Minibinder swaps against a nucleotidyltransferase family protein

The starting design was a helical minibinder of 93 residues that rested its first, third and fourth helices against a nucleotidyltransferase family protein from Entomospira entomophilus. Every structure here was computed, and every statement about binding was inferred from those structures rather than measured.

Target sequence: MMMLSAIILAAGESKRFDGNKLLYELDGKPLFSYLLDTIRMIPFDQMIVVSRFDAIKAYSLQHQMVYLHNGYPERGQSYSIHLGVRHADDDHHFMFFTADTPYISRSTIMALIQIAQQAPDAIICPSYQGELYSPTIFSRKFLPELLDIRGDRGGKGIIRRYMDRVILYEVESQKELMDIDYRSHLPTK

Starting design: GLTEQQKEITRAVMRELRRMPPGEAQREAIRILEELLDLIDAMDDDDDDDLSEEEKSFRRFVFSLFIRVYAFVQKRFGPALVLRALQEYRRNR

The two are predicted to dock like this:
Amino acid sequence: MMMLSAIILAAGESKRFDGNKLLYELDGKPLFSYLLDTIRMIPFDQMIVVSRFDAIKAYSLQHQMVYLHNGYPERGQSYSIHLGVRHADDDHHFMFFTADTPYISRSTIMALIQIAQQAPDAIICPSYQGELYSPTIFSRKFLPELLDIRGDRGGKGIIRRYMDRVILYEVESQKELMDIDYRSHLPTK
Amino acid sequence: GLTEQQKEITRAVMRELRRMPPGEAQREAIRILEELLDLIDAMDDDDDDDLSEEEKSFRRFVFSLFIRVYAFVQKRFGPALVLRALQEYRRNR
């Protein structure tokens, strides 16, 4: 059975959003908690949350997730990725989530994991109509490449460079894959 | 580079499709992949330094189309066909 670490990236800046979007309440719940509520229903071998916000730290500790503090959001997403993959247990593959994607379903996550179990040397990436999305699964074989990412870049460059190792999973609903980038994506309180 | 990789993967998928029993869906997929290959060929080999904004936009469109066609083939014919094509591509590198 493949060993899998979930790595939740939740330390980023909200440049196009008044205040930090992850703490904004959507229907009475903080935005970040939608994804984390879904993730804790899945039997990951390790759950690692990378953030800088006290509310996310409190949630993580309450639900037995590893919490890693990233006090340097200006270093970009690559720094959060580095923290997560360096902490993950040896032999673990990586599944990356961003905390601003509240609508991803448990069934889609499980489908991605099932594909990864059948192709343990691959990158598994959801797609919708020609676009690539999170969450993504990286074989541990890509640890050197993940550690080589710099700036505000994520895993997309690796995916494009190693398309011969990528298995796509086309998702039926774009809504599942959408991140929240603008206040207009959220209902008025 | 990335253009050559996309072409070789596309050709490998077409070879796997041609090994399947003939059918309307199989012929349609091959026709779509041939059109994709033509679009990829329209890009310069090395996509580096002096790209205009128009050239960058076209490359993003071609990549998006490549992803869309690839996902379609995986969904219609199963991931095993694509995995075999990718395995063959890797062995020939």

Binder helix 1 lay against target R161, M163 and D164, with binder Q5 hydrogen bonding to their backbone. Helix 3 covered target Q129, G130, L132, R160, M163, L168 and E170, and its K75 formed a salt bridge with target E172. Helix 4 met target D164, R165 and I167. All swaps below were made in the binder, each on the working design, meaning the best one up to that point.

1. The D38L mutant's predicted affinity for the target was about the same as that of the starting design. Position 38 lay in helix 2, where neither the acidic nor the hydrophobic side chain kept in contact with the target. Elsewhere, binder A71 came against target L168 and binder Q74 against target I167, to no evident benefit. The swap was not kept.

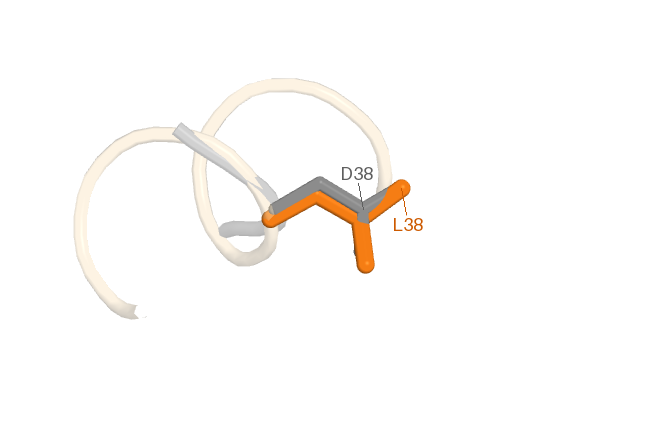
D38L, with no target residue near enough to draw; close-ups show the old side chain in gray, the new one in orange and any target residues in blue. The close-ups each come from a single predicted structure, whose polar contacts are dashed; the text goes by what most predictions agree on, which may be fewer bonds.

2. The Y70L mutant showed improved predicted binding. In helix 3, tyrosine had only grazed target L168, whereas leucine lightly touched both target M163 and L168. A smaller, wholly nonpolar side chain may have settled more easily beside these hydrophobic residues, though such faint contacts explained little. This mutant became the working design.

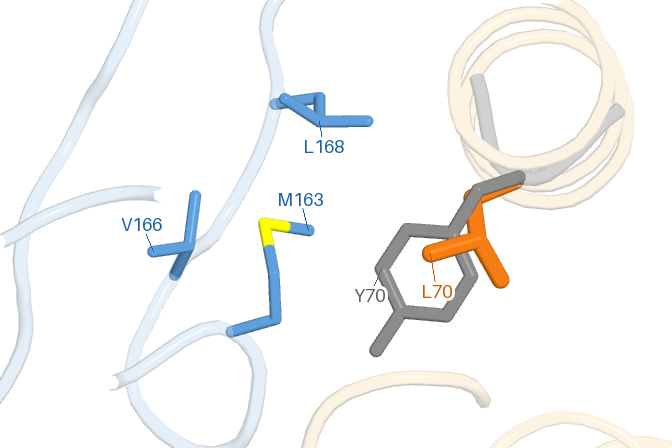
Y70L with target M163, V166 and L168.

3. Upon R59F, the complex was predicted to form about as readily as with the working design. Neither arginine nor phenylalanine at this helix 3 position engaged the target consistently. Binder Q5 gained contact with target M163, and binder R68 a hydrogen bond to the backbone of target Q129, but these brought no clear gain. R59 stayed.

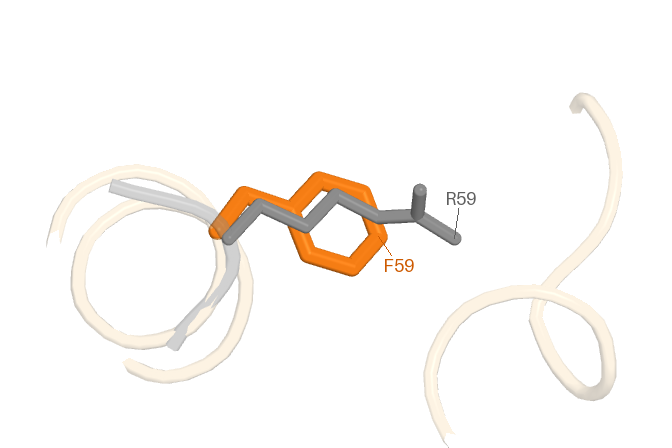
R59F, with no target residue near enough to draw.

4. The computed affinity of the D48E mutant roughly matched that of the working design. The swap lengthened an acidic side chain in a binder loop and preserved its charge. Neither version had a lasting contact with the target, and the swap was set aside.

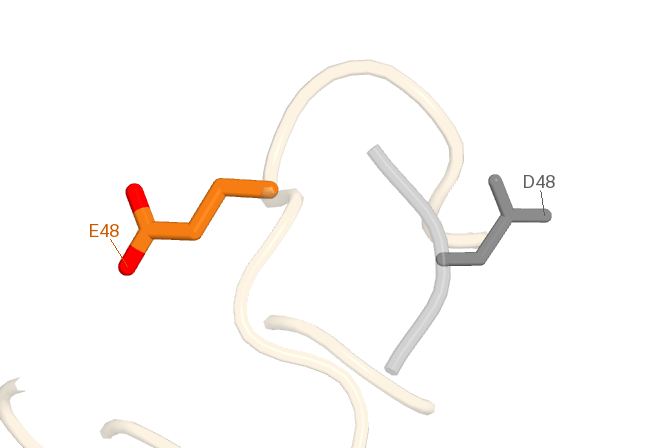
D48E, with the old binder laid onto the new pose and no target residue near enough to draw.

5. The Q74W mutant showed greatly reduced predicted binding. Glutamine, in helix 3, had rested against target L168 and hydrogen bonded to its backbone. Tryptophan lost both interactions and leaned on target I167 instead. Exposed backbone on a strand favors a well-placed polar partner, and the bulky ring apparently could not fill that role. Q74 was retained.

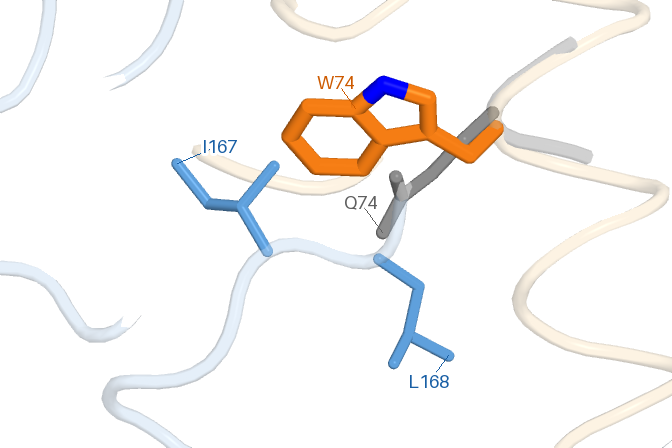
Q74W with target I167 and L168.

6. With F63L, the complex was expected to form less readily. The phenylalanine in helix 3 had lain against target L132, R160 and M163, while leucine merely brushed R160. Binder I67 also lost its contacts with target M163 and L168. Leucine is hydrophobic too, but it probably lacked the reach and broad face to span this patch. The swap was dropped.

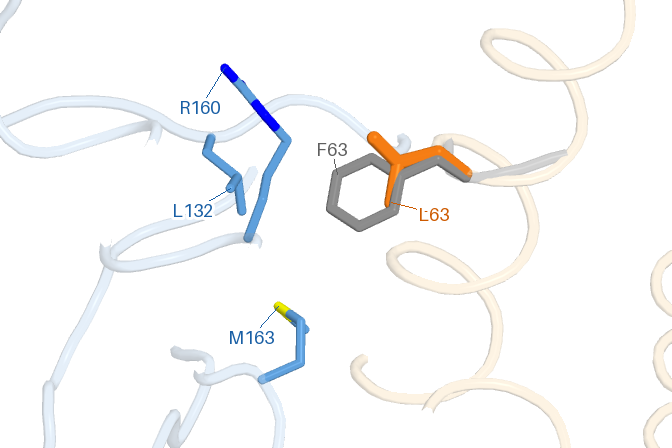
F63L with target L132, R160 and M163.

7. For the L2M mutant, predicted affinity was essentially that of the working design. At the start of helix 1, leucine had only skimmed target R160 and R161. The longer, more flexible methionine settled against R160, but this closer contact at the edge of the interface seemed to add little. L2 remained.

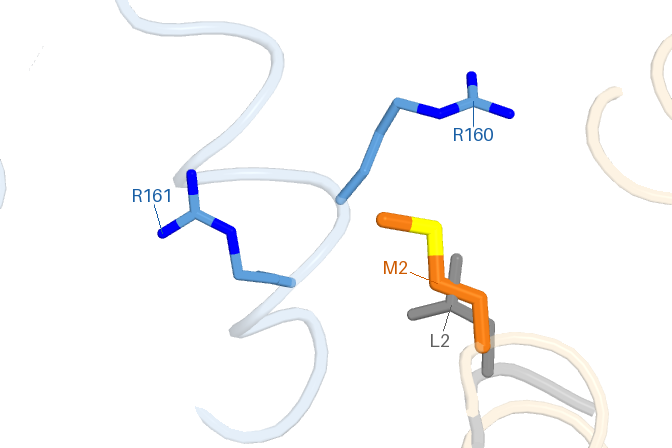
L2M with target R160 and R161.

8. The Q74F mutant showed far weaker binding in the prediction. It could not be placed on the target with confidence, so its contacts were unknown. Phenylalanine has no side-chain group able to replace glutamine's hydrogen bond to the backbone of target L168. Together with the tryptophan result, this suggested a need for that bond, a poor fit for large rings, or both. The working design kept Q74.

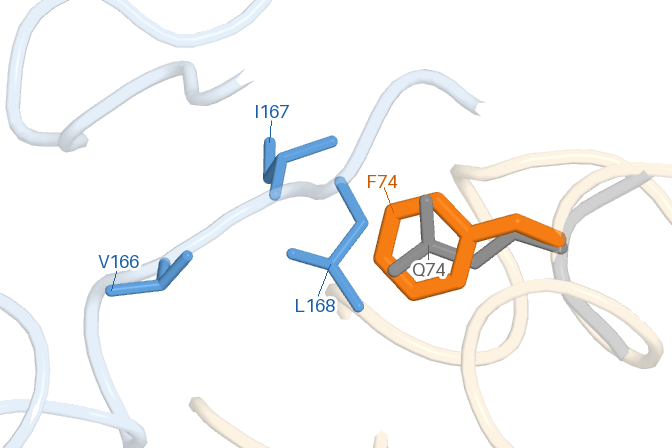
Q74F laid onto the earlier design's pose, with target V166, I167 and L168.

9. After R68K, the modelled complex formed about as readily as before. Both side chains lay along target Q129 from helix 3. Each offers a long stem and a positive tip, which probably made them interchangeable here. The swap was not carried forward.

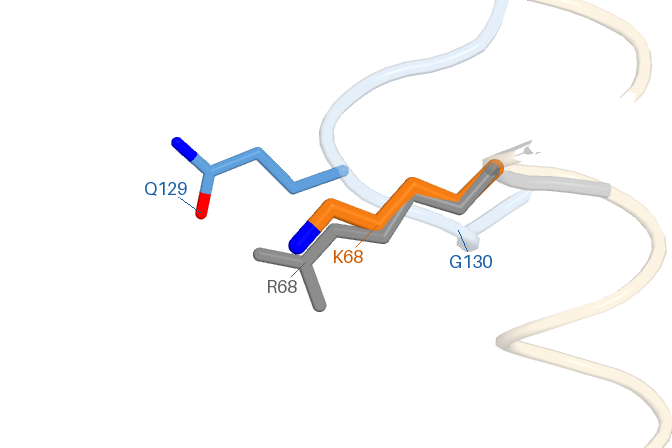
R68K with target Q129 and G130.

10. The R93K mutant's expected affinity was about level with the working design's. Arginine, the binder's last residue, had formed a salt bridge with target D164, whereas lysine made no persistent contact. An exposed charge pair at a chain end often contributes little, which may be why its loss was tolerated. R93 stayed.

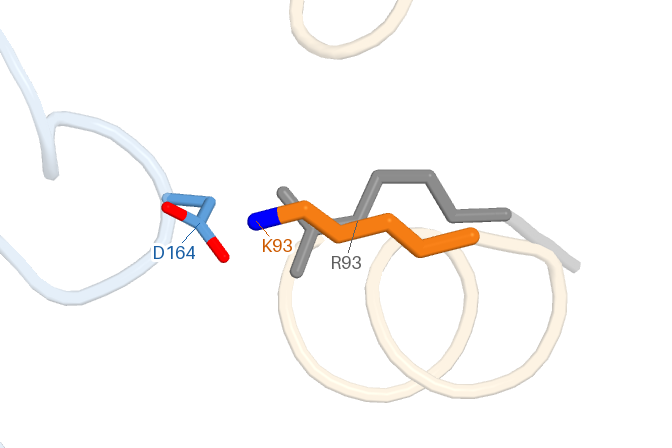
R93K with target D164.

11. The Y89W mutant showed largely unchanged predicted binding. Tyrosine in helix 4 had rested on target D164, and tryptophan did likewise. The larger ring found no additional partner, and the swap was not adopted.

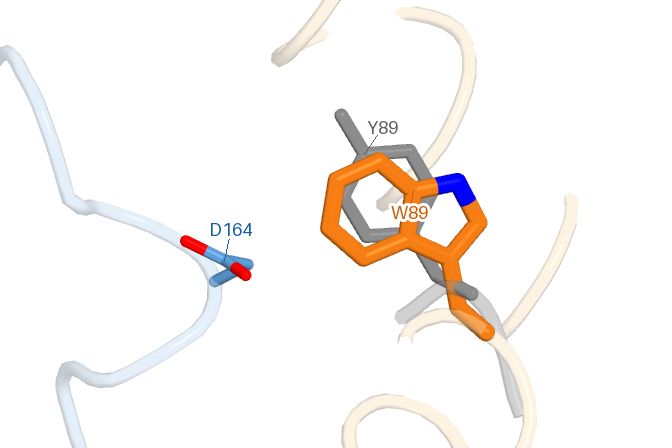
Y89W with target D164.

12. Upon P79V, the complex was predicted to form more readily. Proline, near the start of helix 4, had just grazed target I167, while valine lightly touched both target Q118 and I167. Binder L83 gained contact with target A119, although binder I67 lost contact with target M163. Replacing the rigid proline may have let helix 4 sit more snugly. The mutant, carrying Y70L+P79V, became the working design.

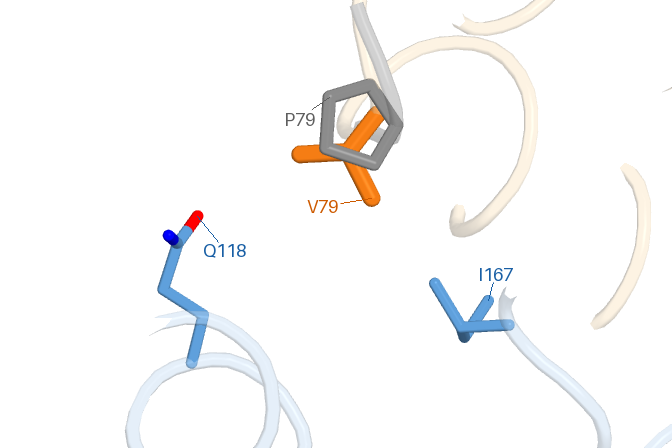
P79V with target Q118 and I167.

13. The E53P mutant's modelled affinity was close to that of the new working design. Neither residue held a contact with the target. Proline can disrupt a helix, but it was probably tolerated because this position lay at the beginning of helix 3. E53 was kept.

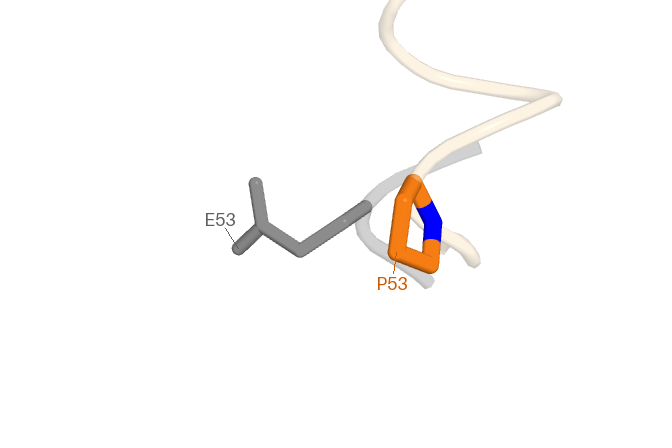
E53P, with no target residue near enough to draw.

14. The F63H mutant showed reduced computed binding. Phenylalanine had been nestled against target L132 and M163, but histidine kept no regular contact, and binder I67 again came away from target L168. A smaller, polar ring appeared to suit this hydrophobic patch poorly. With leucine also falling short, the position seemed to need both size and nonpolar character, so F63 stayed.

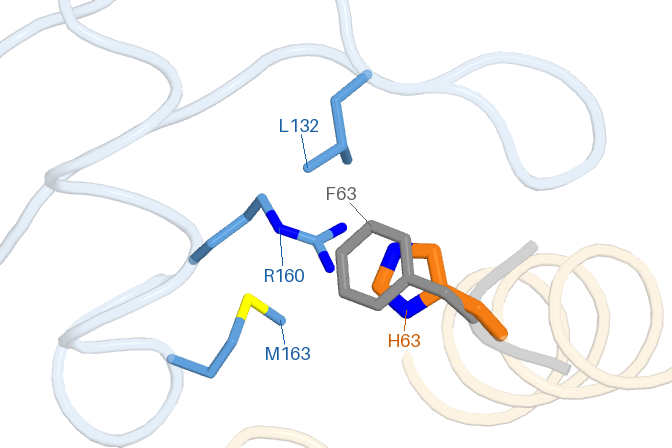
F63H with target L132, R160 and M163.

15. With L86A, the complex was expected to form less readily. Alanine still touched target D164 from helix 4, as leucine had. However, binder Q5 lost its hydrogen bond to the backbone of target R161, and binder L83 left target A119. New contacts, from binder I67 to target M163 and from binder A71 and Q74 to target L168, evidently did not compensate. Leucine's bulk may have helped hold the helices in position, and it was retained.

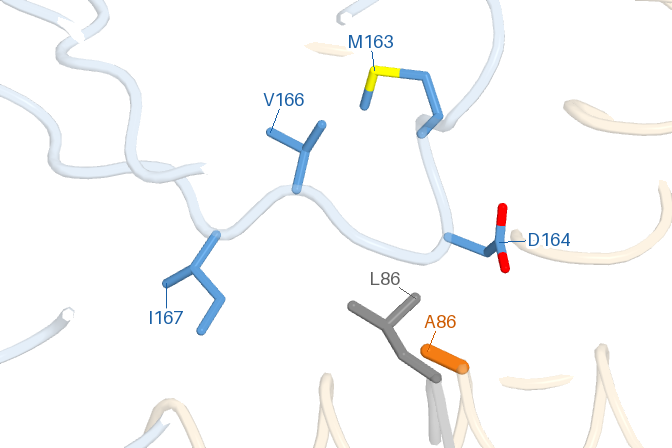
L86A with target M163, D164, V166 and I167.

The best design overall was Y70L+P79V. It was predicted to bind far better than the starting design, and its interface was modelled with confidence.

Final design: GLTEQQKEITRAVMRELRRMPPGEAQREAIRILEELLDLIDAMDDDDDDDLSEEEKSFRRFVFSLFIRVLAFVQKRFGVALVLRALQEYRRNR

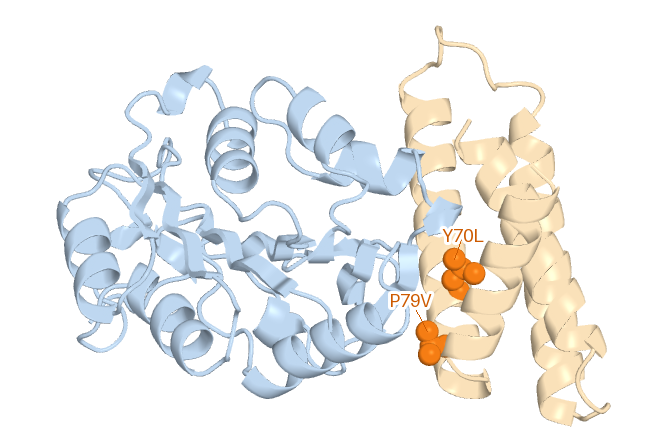
The whole final complex, with the target in pale blue, the binder in pale orange and the changed side chains, Y70L+P79V, as orange spheres.

Overall, the predictions favored a binder that covered the target's hydrophobic L132, M163, I167 and L168 while hydrogen bonding to nearby backbone. The clearest preferences were glutamine at binder position 74 for the backbone of target L168, a large nonpolar ring at 63 for target L132 and M163, and leucine's bulk at 86 beside target D164. At the margins, the modest aliphatic side chains of binder L70 and V79 were preferred to tyrosine and proline. Binder Q5, S64 and R90 supplied further backbone hydrogen bonds, I9, F66, I67 and L83 added nonpolar contact, and K75 paired with target E172, though none of these was tested by a swap. Conservative changes at binder positions 2, 68, 89 and 93 made little predicted difference, as did changes away from the interface. The predictions argued against smaller or more polar residues at 63, alanine at 86 and, most strongly, bulky aromatics at 74.